# Shaping a minibinder for 2-C-methyl-D-erythritol 2,4-cyclodiphosphate synthase

Target, the synthase from *Aromatoleum aromaticum*: MKAPFRIGQGFDVHALVPGRALIVGGVHIPFERGLLGHSDADVLLHALTDALLGAAGLGDIGRLFPDTDAAHAGADSRVLLREAFAAVRAAGFGVVNVDATVICRAPRILPHAPAMVANIAADLGIDAAAVNIKGKTTEKLGFTGRGEGIAAQVVALLMRHGDET

Starting binder, 66 residues: ETPYERLARENPNDPSAQGVYEYYLRSYEFYRRAAARGIDAFDAHDQFDRQIVPRLMRKYGAQFFQ

Predicted structure:
Amino acid sequence: MKAPFRIGQGFDVHALVPGRALIVGGVHIPFERGLLGHSDADVLLHALTDALLGAAGLGDIGRLFPDTDAAHAGADSRVLLREAFAAVRAAGFGVVNVDATVICRAPRILPHAPAMVANIAADLGIDAAAVNIKGKTTEKLGFTGRGEGIAAQVVALLMRHGDET
Amino acid sequence: ETPYERLARENPNDPSAQGVYEYYLRSYEFYRRAAARGIDAFDAHDQFDRQIVPRLMRKYGAQFFQ
């Protein structure tokens, strides 16, 4: 008998630079620096995508959406998340819950978490109560504490559905 | 419509939804104005936390701004 649950974890980091919009959890956060990357560089959604793919045994975001693929340049990370979730569903899994940590000196993350939760819950087809987002600083220590970048870590629990009818 | 606007519109009597929307609006204007004055983003963050956030905490509750 196959185990009914799968756990996955994702971790991502992007440099925080002037001249970019700050997009986290599909939400534009007011700030005069944003995250550097070839997509919208949404560090939270990238970590979530990795967690989902990892739990389903489907690899990681880099395998599905290579940085070298011009088709993904400037891509909306919610589109990438929904595509990854479609693959997770096709593999026979649904999402039970998501627990996320965003490591960020500034701006504050928690005031924006309800909007991020709404986006993620809608994209995964789950209750908002099944998505939790935490903001942490590192007490001015390291690159996150110096404000050089923002990191995200996500854990996701999947459940095997068997035959969908 | 932004997710902030939708949450506030759908929950007119919920202090958390209203507080998050006001935080968004005030932070947007504050950071924009600070940048126009040449203030570094992290200094603007510290000023916003000192000048605006305490009022929002008193109005809506502290739990949304930690």

The site on the target includes a loop carrying P30, F31, E32 and R33, a second loop from R105 to R108, and a helical stretch carrying L110, P111, H112, P114 and A115. The binder meets it with three helices and a C-terminal tail. All structures and outcomes here are inferred from computed predictions, and none is measured.

Each round makes substitutions in the reference, the best binder so far, beginning with the starting design.

## The central helices

Round 1. On binder helix 2, Y23 rests against target P111 and H112, while S27 grazes target P30. With Y23→E/S27→D swapped in, does the binder hold the target any differently?

Result: Yes, it is predicted to lose much of its hold, and no reliable complex emerges. Losing an aromatic ring and placing acids near nonpolar prolines could both hurt, but this round cannot separate their effects.

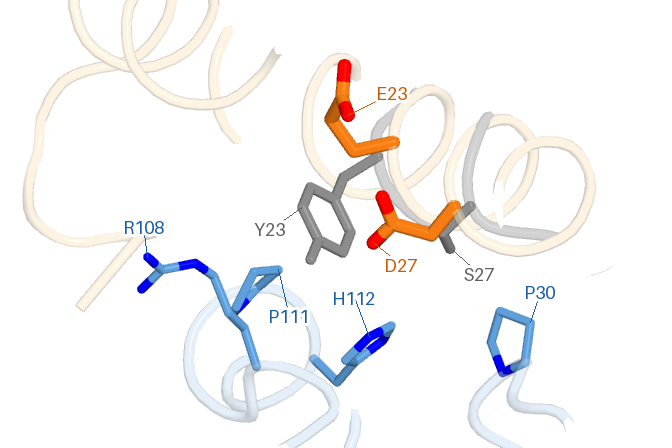
Y23→E/S27→D near target P30, R108, P111 and H112, with old side chains in gray, new ones in orange and target residues in blue. Only one of the repeated predictions is pictured each time, with dashes for its possible hydrogen bonds; a bond that most other predictions lack is treated as absent in the text.

Round 2. Further along helix 2, Y31 lies against target P30 and F31. Would the Y31→D variant be preferred over the reference?

Result: No, the reference is predicted to bind far better. The variant has no dependable placement. A short, charged aspartate is probably a poor cover for these nonpolar rings.

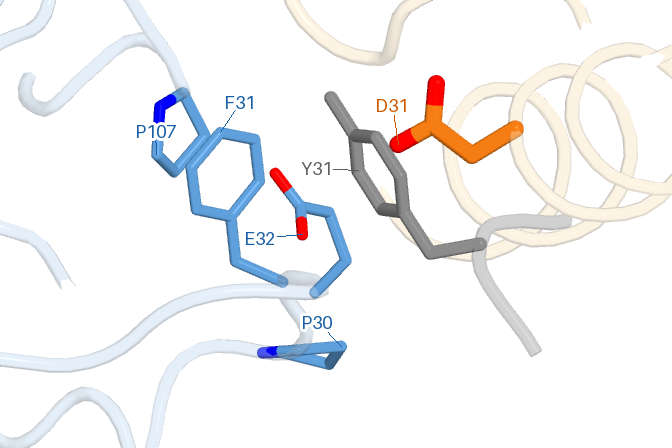
Y31→D beside target P30, F31, E32 and P107.

Round 3. On binder helix 3, A41 touches target F31, and H45 touches target A106 and P107. Does binding rise after A41→F/H45→R?

Result: No, predicted binding falls steeply, leaving the binder's position uncertain. Both replacements are larger, so crowding is plausible, though neither can be blamed individually.

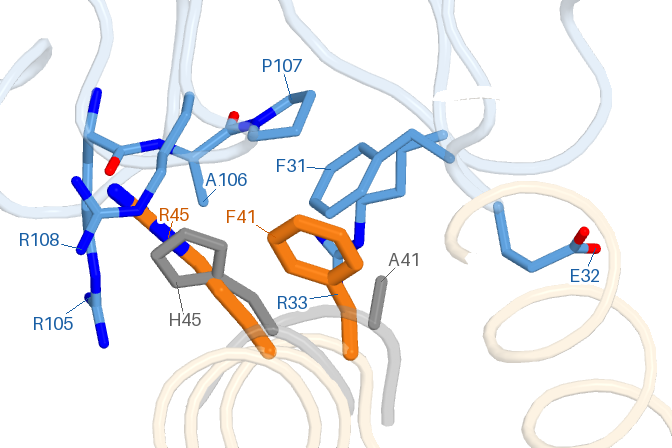
A41→F/H45→R laid onto the reference pose, near target F31 to R33 and R105 to R108.

Round 4. Binder Y23 spreads its ring over target P111 and H112. How would binding shift with Y23→V alone?

Result: It is expected to weaken greatly, and no trustworthy contacts can be read. Valine probably cannot reach the surface tyrosine covers, and its branching near the backbone suits a helix poorly.

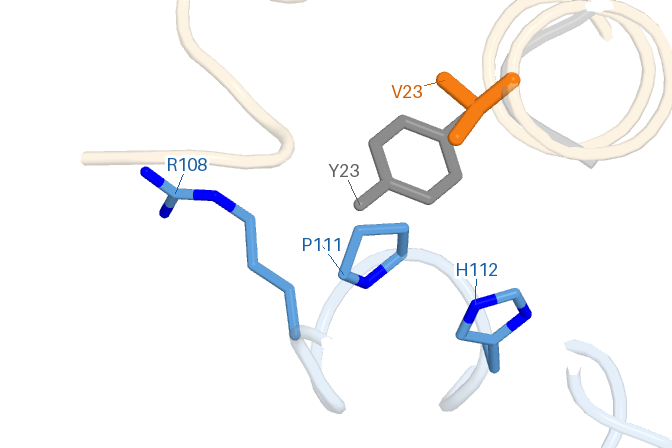
Y23→V laid onto the reference pose, near target R108, P111 and H112.

## The binder's tail and the target's P30 loop

Round 5. In the binder's tail, F64 brushes target L110 and P111, and Q66 makes a backbone hydrogen bond to target R108. What is the expected outcome of F64→Y/Q66→L?

Result: Predicted binding improves, and both substitutions enter the reference. Y64 keeps the same faint contacts, while L66 lacks the hydrogen bond and only skims target R108 and L110. These contacts do not explain the gain or show which substitution supplies it.

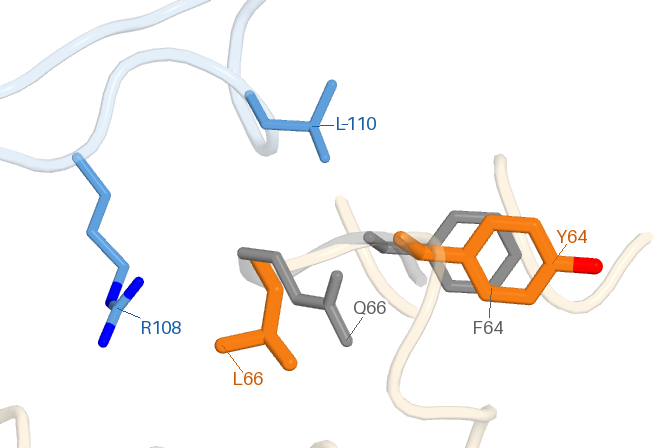
F64→Y/Q66→L near target R108 and L110.

Round 6. Binder Y31 still covers target P30 and F31. After Y31→H, does binding go down?

Result: No, predicted binding goes up, and H31 is carried forward. It touches the same residues, although binder F42 loses contact with target L16. Unlike aspartate, histidine keeps a flat ring, and its smaller size may fit this loop better than tyrosine does.

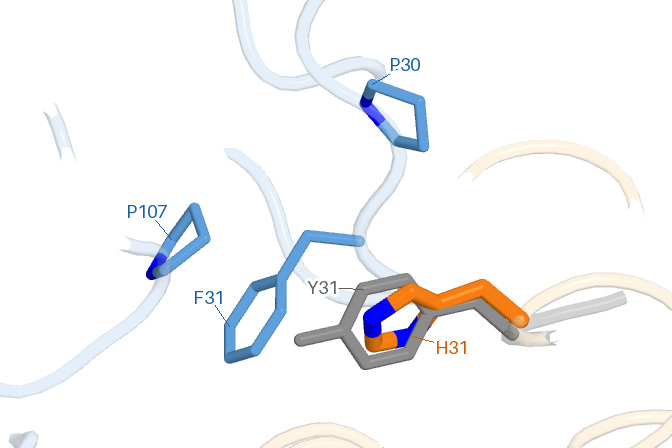
Y31→H beside target P30, F31 and P107.

Round 7. P3, on binder helix 1, touches target A115, and binder A41 now meets target F31 and E32. Does P3→A/A41→S change the binder's hold?

Result: Not really; the predicted hold is about the same, so neither substitution is kept. A3 still touches target A115, S41 also reaches target R33, and binder F65 gains a backbone hydrogen bond to target R108. Both replacements seem small enough to preserve the fit.

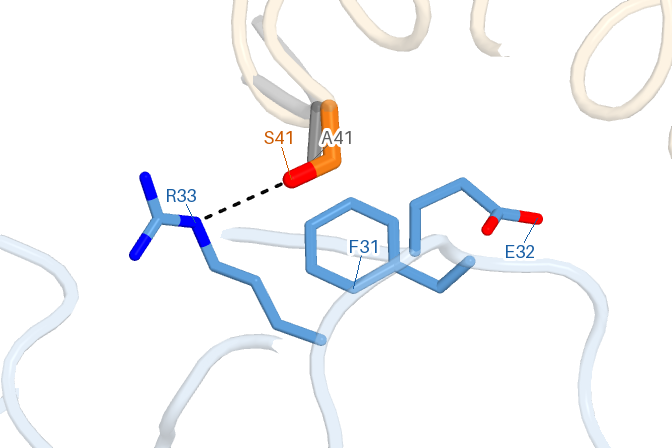
A41→S beside target F31, E32 and R33.

## Around the target's prolines

Round 8. S16, near the start of binder helix 2, sits at the limit of contact with target P114. Would the S16→E variant be preferred for engaging the target?

Result: Yes, it is predicted to bind better and becomes the reference. E16 settles against target P114, and the backbone hydrogen bond from binder F65 to target R108, present in the starting design, returns. Glutamate's extra length probably lets its carbon chain reach the proline ring.

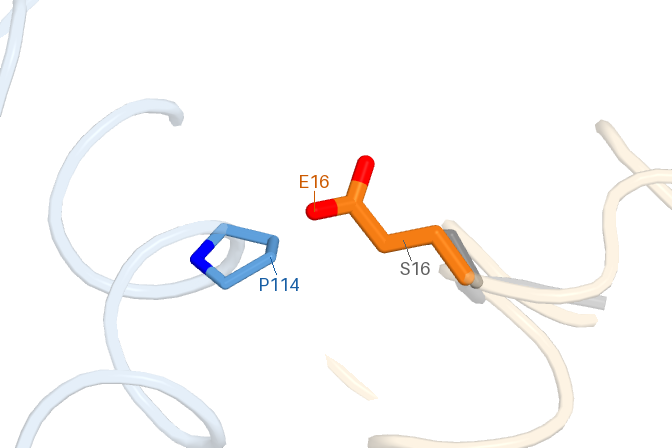
S16→E beside target P114.

Round 9. Binder H31 lies on target P30 and F31, and binder Y64 grazes target L110 and P111. Does binding rise after H31→Y/Y64→F, which restores the starting residues?

Result: No, predicted binding falls sharply, so H31 and Y64 stay. The restored rings keep the same partners, but binder A41 loses target E32. Round 6 suggests that position 31 contributes, although the contacts do not account for so large a drop and position 64 is not isolated.

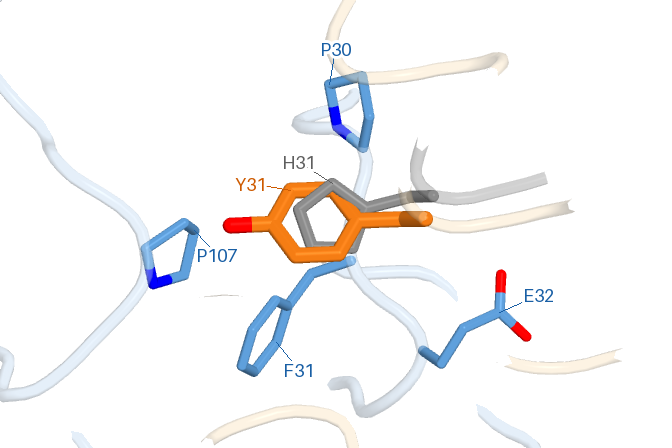
H31→Y beside target P30, F31, E32 and P107.

Round 10. Y24, on binder helix 2, leans on target P30. In the tail, F65 touches target P111 and hydrogen-bonds through its backbone to target R108. How would binding shift with Y24→F/F65→Y?

Result: It is predicted to weaken greatly, even though all these contacts persist. One ring loses a hydroxyl and the other gains one. Either change could matter, and the contacts offer no explanation.

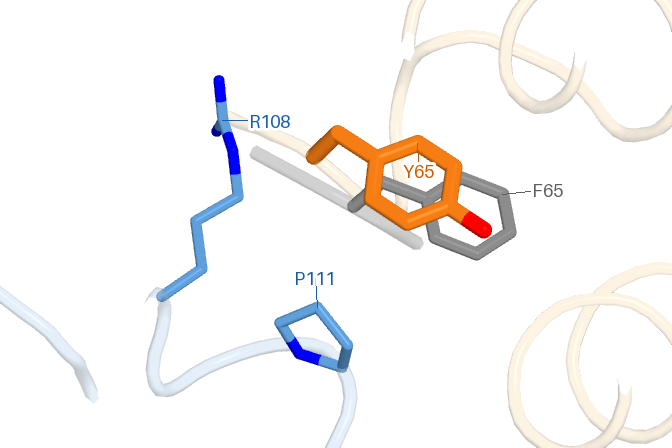
F65→Y beside target R108 and P111.

Round 11. V20, on binder helix 2, nestles against target P111 and P114. What is the expected outcome of V20→L?

Result: Predicted binding diminishes. L20 keeps both prolines, and binder D49 gains packing against target R108. However, binder E16 loses target P114, and binder F65 loses both target P111 and its hydrogen bond to target R108. The longer leucine may push its neighbours off the surface.

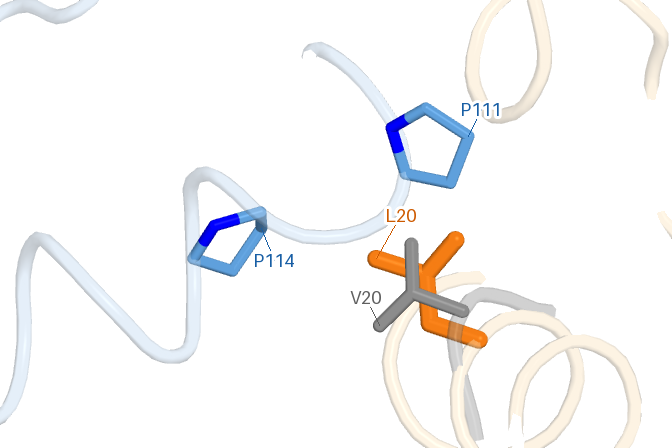
V20→L beside target P111 and P114.

Round 12. Binder Y23 remains against target P111 and H112. After Y23→I, does binding go down?

Result: Yes, predicted binding goes far down, with no credible bound arrangement. Isoleucine is larger than valine yet also fares badly, suggesting that hydrophobicity is insufficient here without tyrosine's reach, flat ring or hydroxyl.

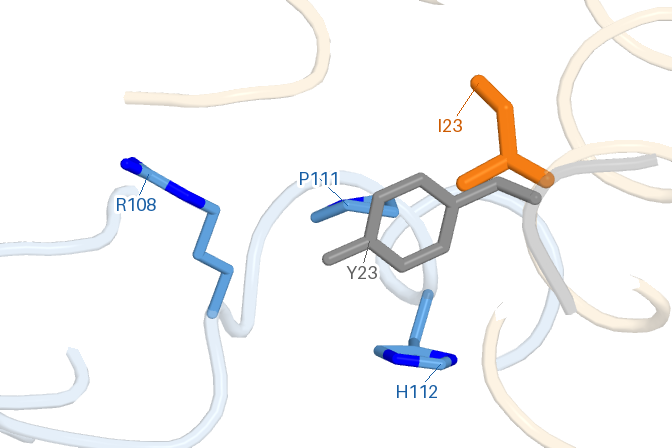
Y23→I near target R108, P111 and H112.

Round 13. Binder S27 now sits snugly against target P30. If S27→I is swapped in, does the binder hold on any differently?

Result: Yes, its predicted hold is far weaker, and it cannot be placed with confidence. Although isoleucine is chemically suited to a proline neighbour, there is probably too little room where helix 2 passes this loop.

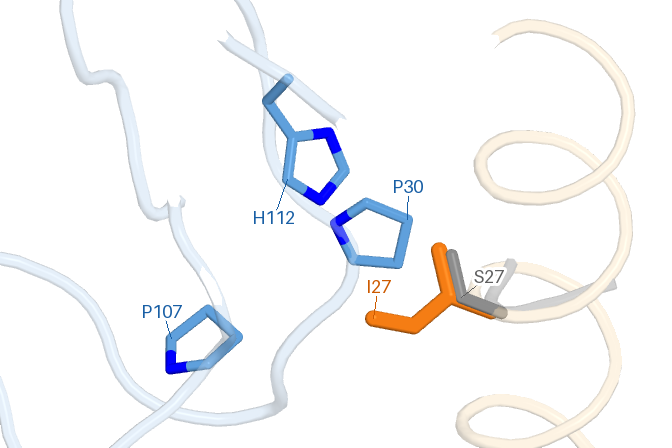
S27→I laid onto the reference pose, near target P30, P107 and H112.

## Binder helix 3 and the target's loops

Round 14. Binder D49 forms a salt bridge with target R108. Would the D49→W variant be preferred over the reference?

Result: No, neither is predicted to bind better, so D49 stays. W49 packs against target R108. Binder H45 adds contacts with target F31 and R108, including a hydrogen bond to the arginine's backbone. These interactions may offset the lost charge pair.

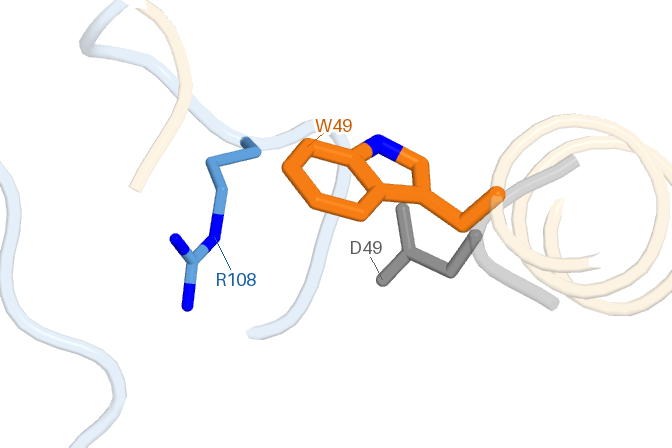
D49→W beside target R108.

Round 15. Binder H45 rests on target A106 and P107. Does binding rise after H45→M?

Result: No, it is predicted to fall. M45 keeps target P107 but trades target A106 for F31. Binder Y4 stops packing against target H112, and binder F65 loses its hydrogen bond to target R108. A flexible methionine may seat the binder less precisely than a compact, polar ring.

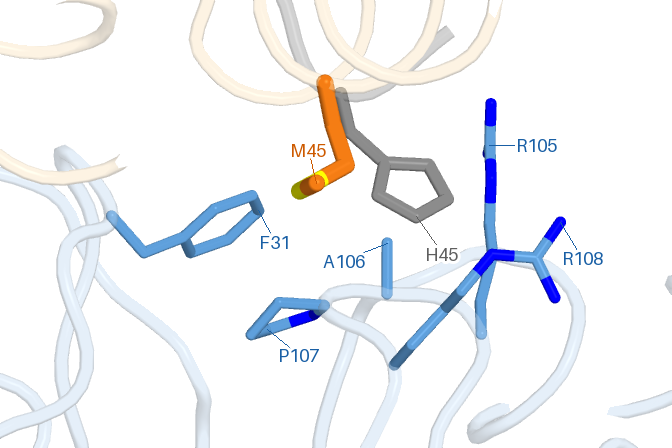
H45→M near target F31 and R105 to R108.

Round 16. Binder A41 is now tucked against target F31, E32 and R33. How would binding shift if the binder took on A41→L?

Result: It is expected to weaken severely, and the modelled complex is too uncertain to interpret. Alanine's methyl group already meets the loop, so leucine probably overfills the space.

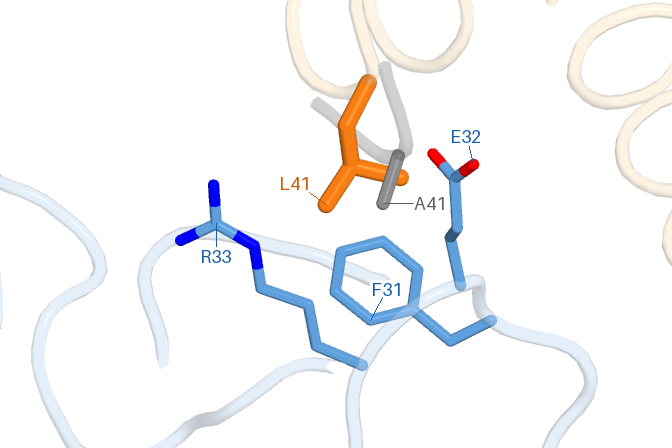
A41→L near target F31, E32 and R33.

Round 17. Valine is a shorter branched alternative at binder A41, facing the same target residues. What is the expected outcome of A41→V?

Result: Predicted binding is greatly diminished, again without a reliable placement. Serine is tolerated in round 7 while valine and leucine are not, which points to a tight size limit.

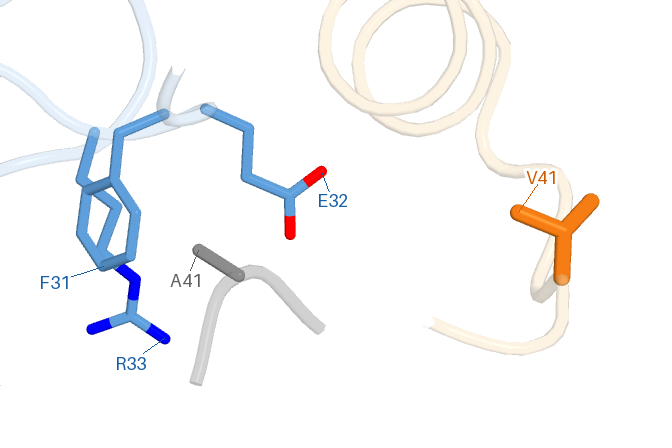
A41→V laid onto the reference pose, near target F31, E32 and R33.

## The rim of the interface

Round 18. L7, on binder helix 1, touches target P114. After L7→W, does binding go down?

Result: Yes, predicted binding goes down. W7 keeps target P114, but binder E16 and V20 both lose it, while binder D49 gains packing against target R108. The bulky indole may keep its neighbours away from the proline they share.

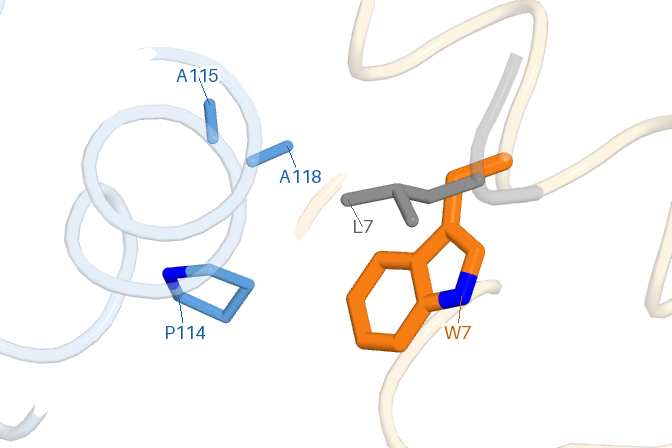
L7→W beside target P114, A115 and A118.

Round 19. Q63, in the binder's tail, makes only glancing contact with target L110. Does Q63→M change the binder's hold?

Result: Yes, the predicted hold loosens. M63 has the same marginal contact, so the interface gives no clear reason. A polar side chain may simply suit this edge better.

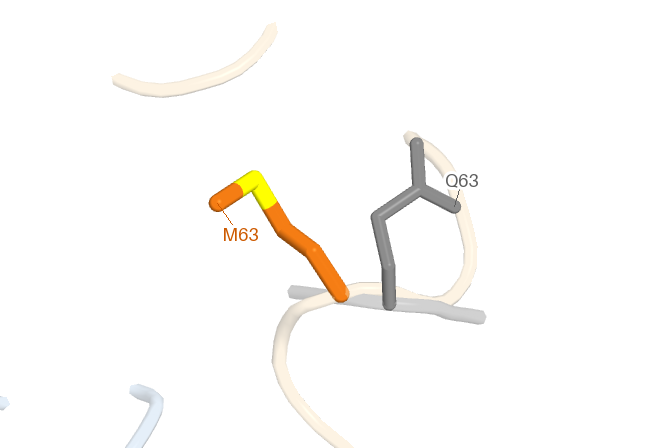
Q63→M, with no target residue close enough to be drawn.

## The whole interface

The best design carries S16→E/Y31→H/F64→Y/Q66→L. Its interface is modelled with confidence, and it is predicted to bind far better than the starting design.

Final binder: ETPYERLARENPNDPEAQGVYEYYLRSYEFHRRAAARGIDAFDAHDQFDRQIVPRLMRKYGAQYFL

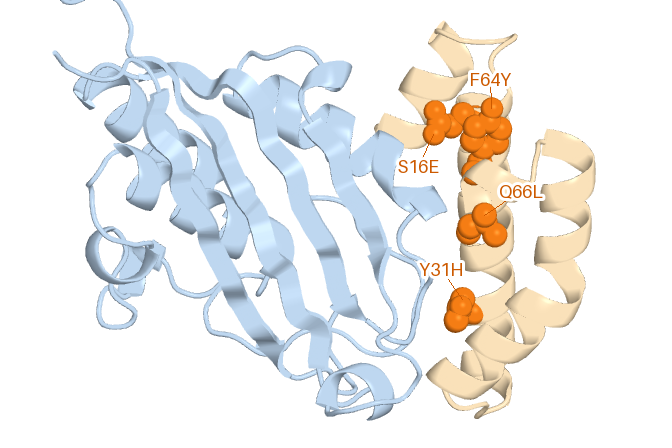
The final complex, with the target in pale blue, the binder in pale orange and side chains that differ from the start as orange spheres.

The predictions favor a binder that covers the target's prolines with closely fitted side chains. At target P111 and H112, they favor binder Y23 over branched aliphatic residues, with binder Y4 and F65 alongside. Around target P114, they favor the reach of binder E16 beside the moderately sized L7 and V20, where added bulk appears to displace neighbours.

At target P30 to R33, they favor a ring at binder position 31, preferably histidine, and small residues at binder positions 27 and 41. Binder Y24 and Y28 also cover target P30, binder D40 pairs with target R33, and binder F42 spans both loops, although none of these is varied alone. Along the second loop, binder H45 is preferred to methionine, while binder position 49 can meet target R108 with either aspartate's charge or tryptophan's broad face. In the tail, the predictions favor Q63 over methionine, and Y64 and L66 as a pair.

The binder changes they disfavor most are losing the ring at 23 or 31, adding branched bulk at 27 or 41, and the paired substitutions Y24→F/F65→Y and H31→Y/Y64→F, conservative as those look.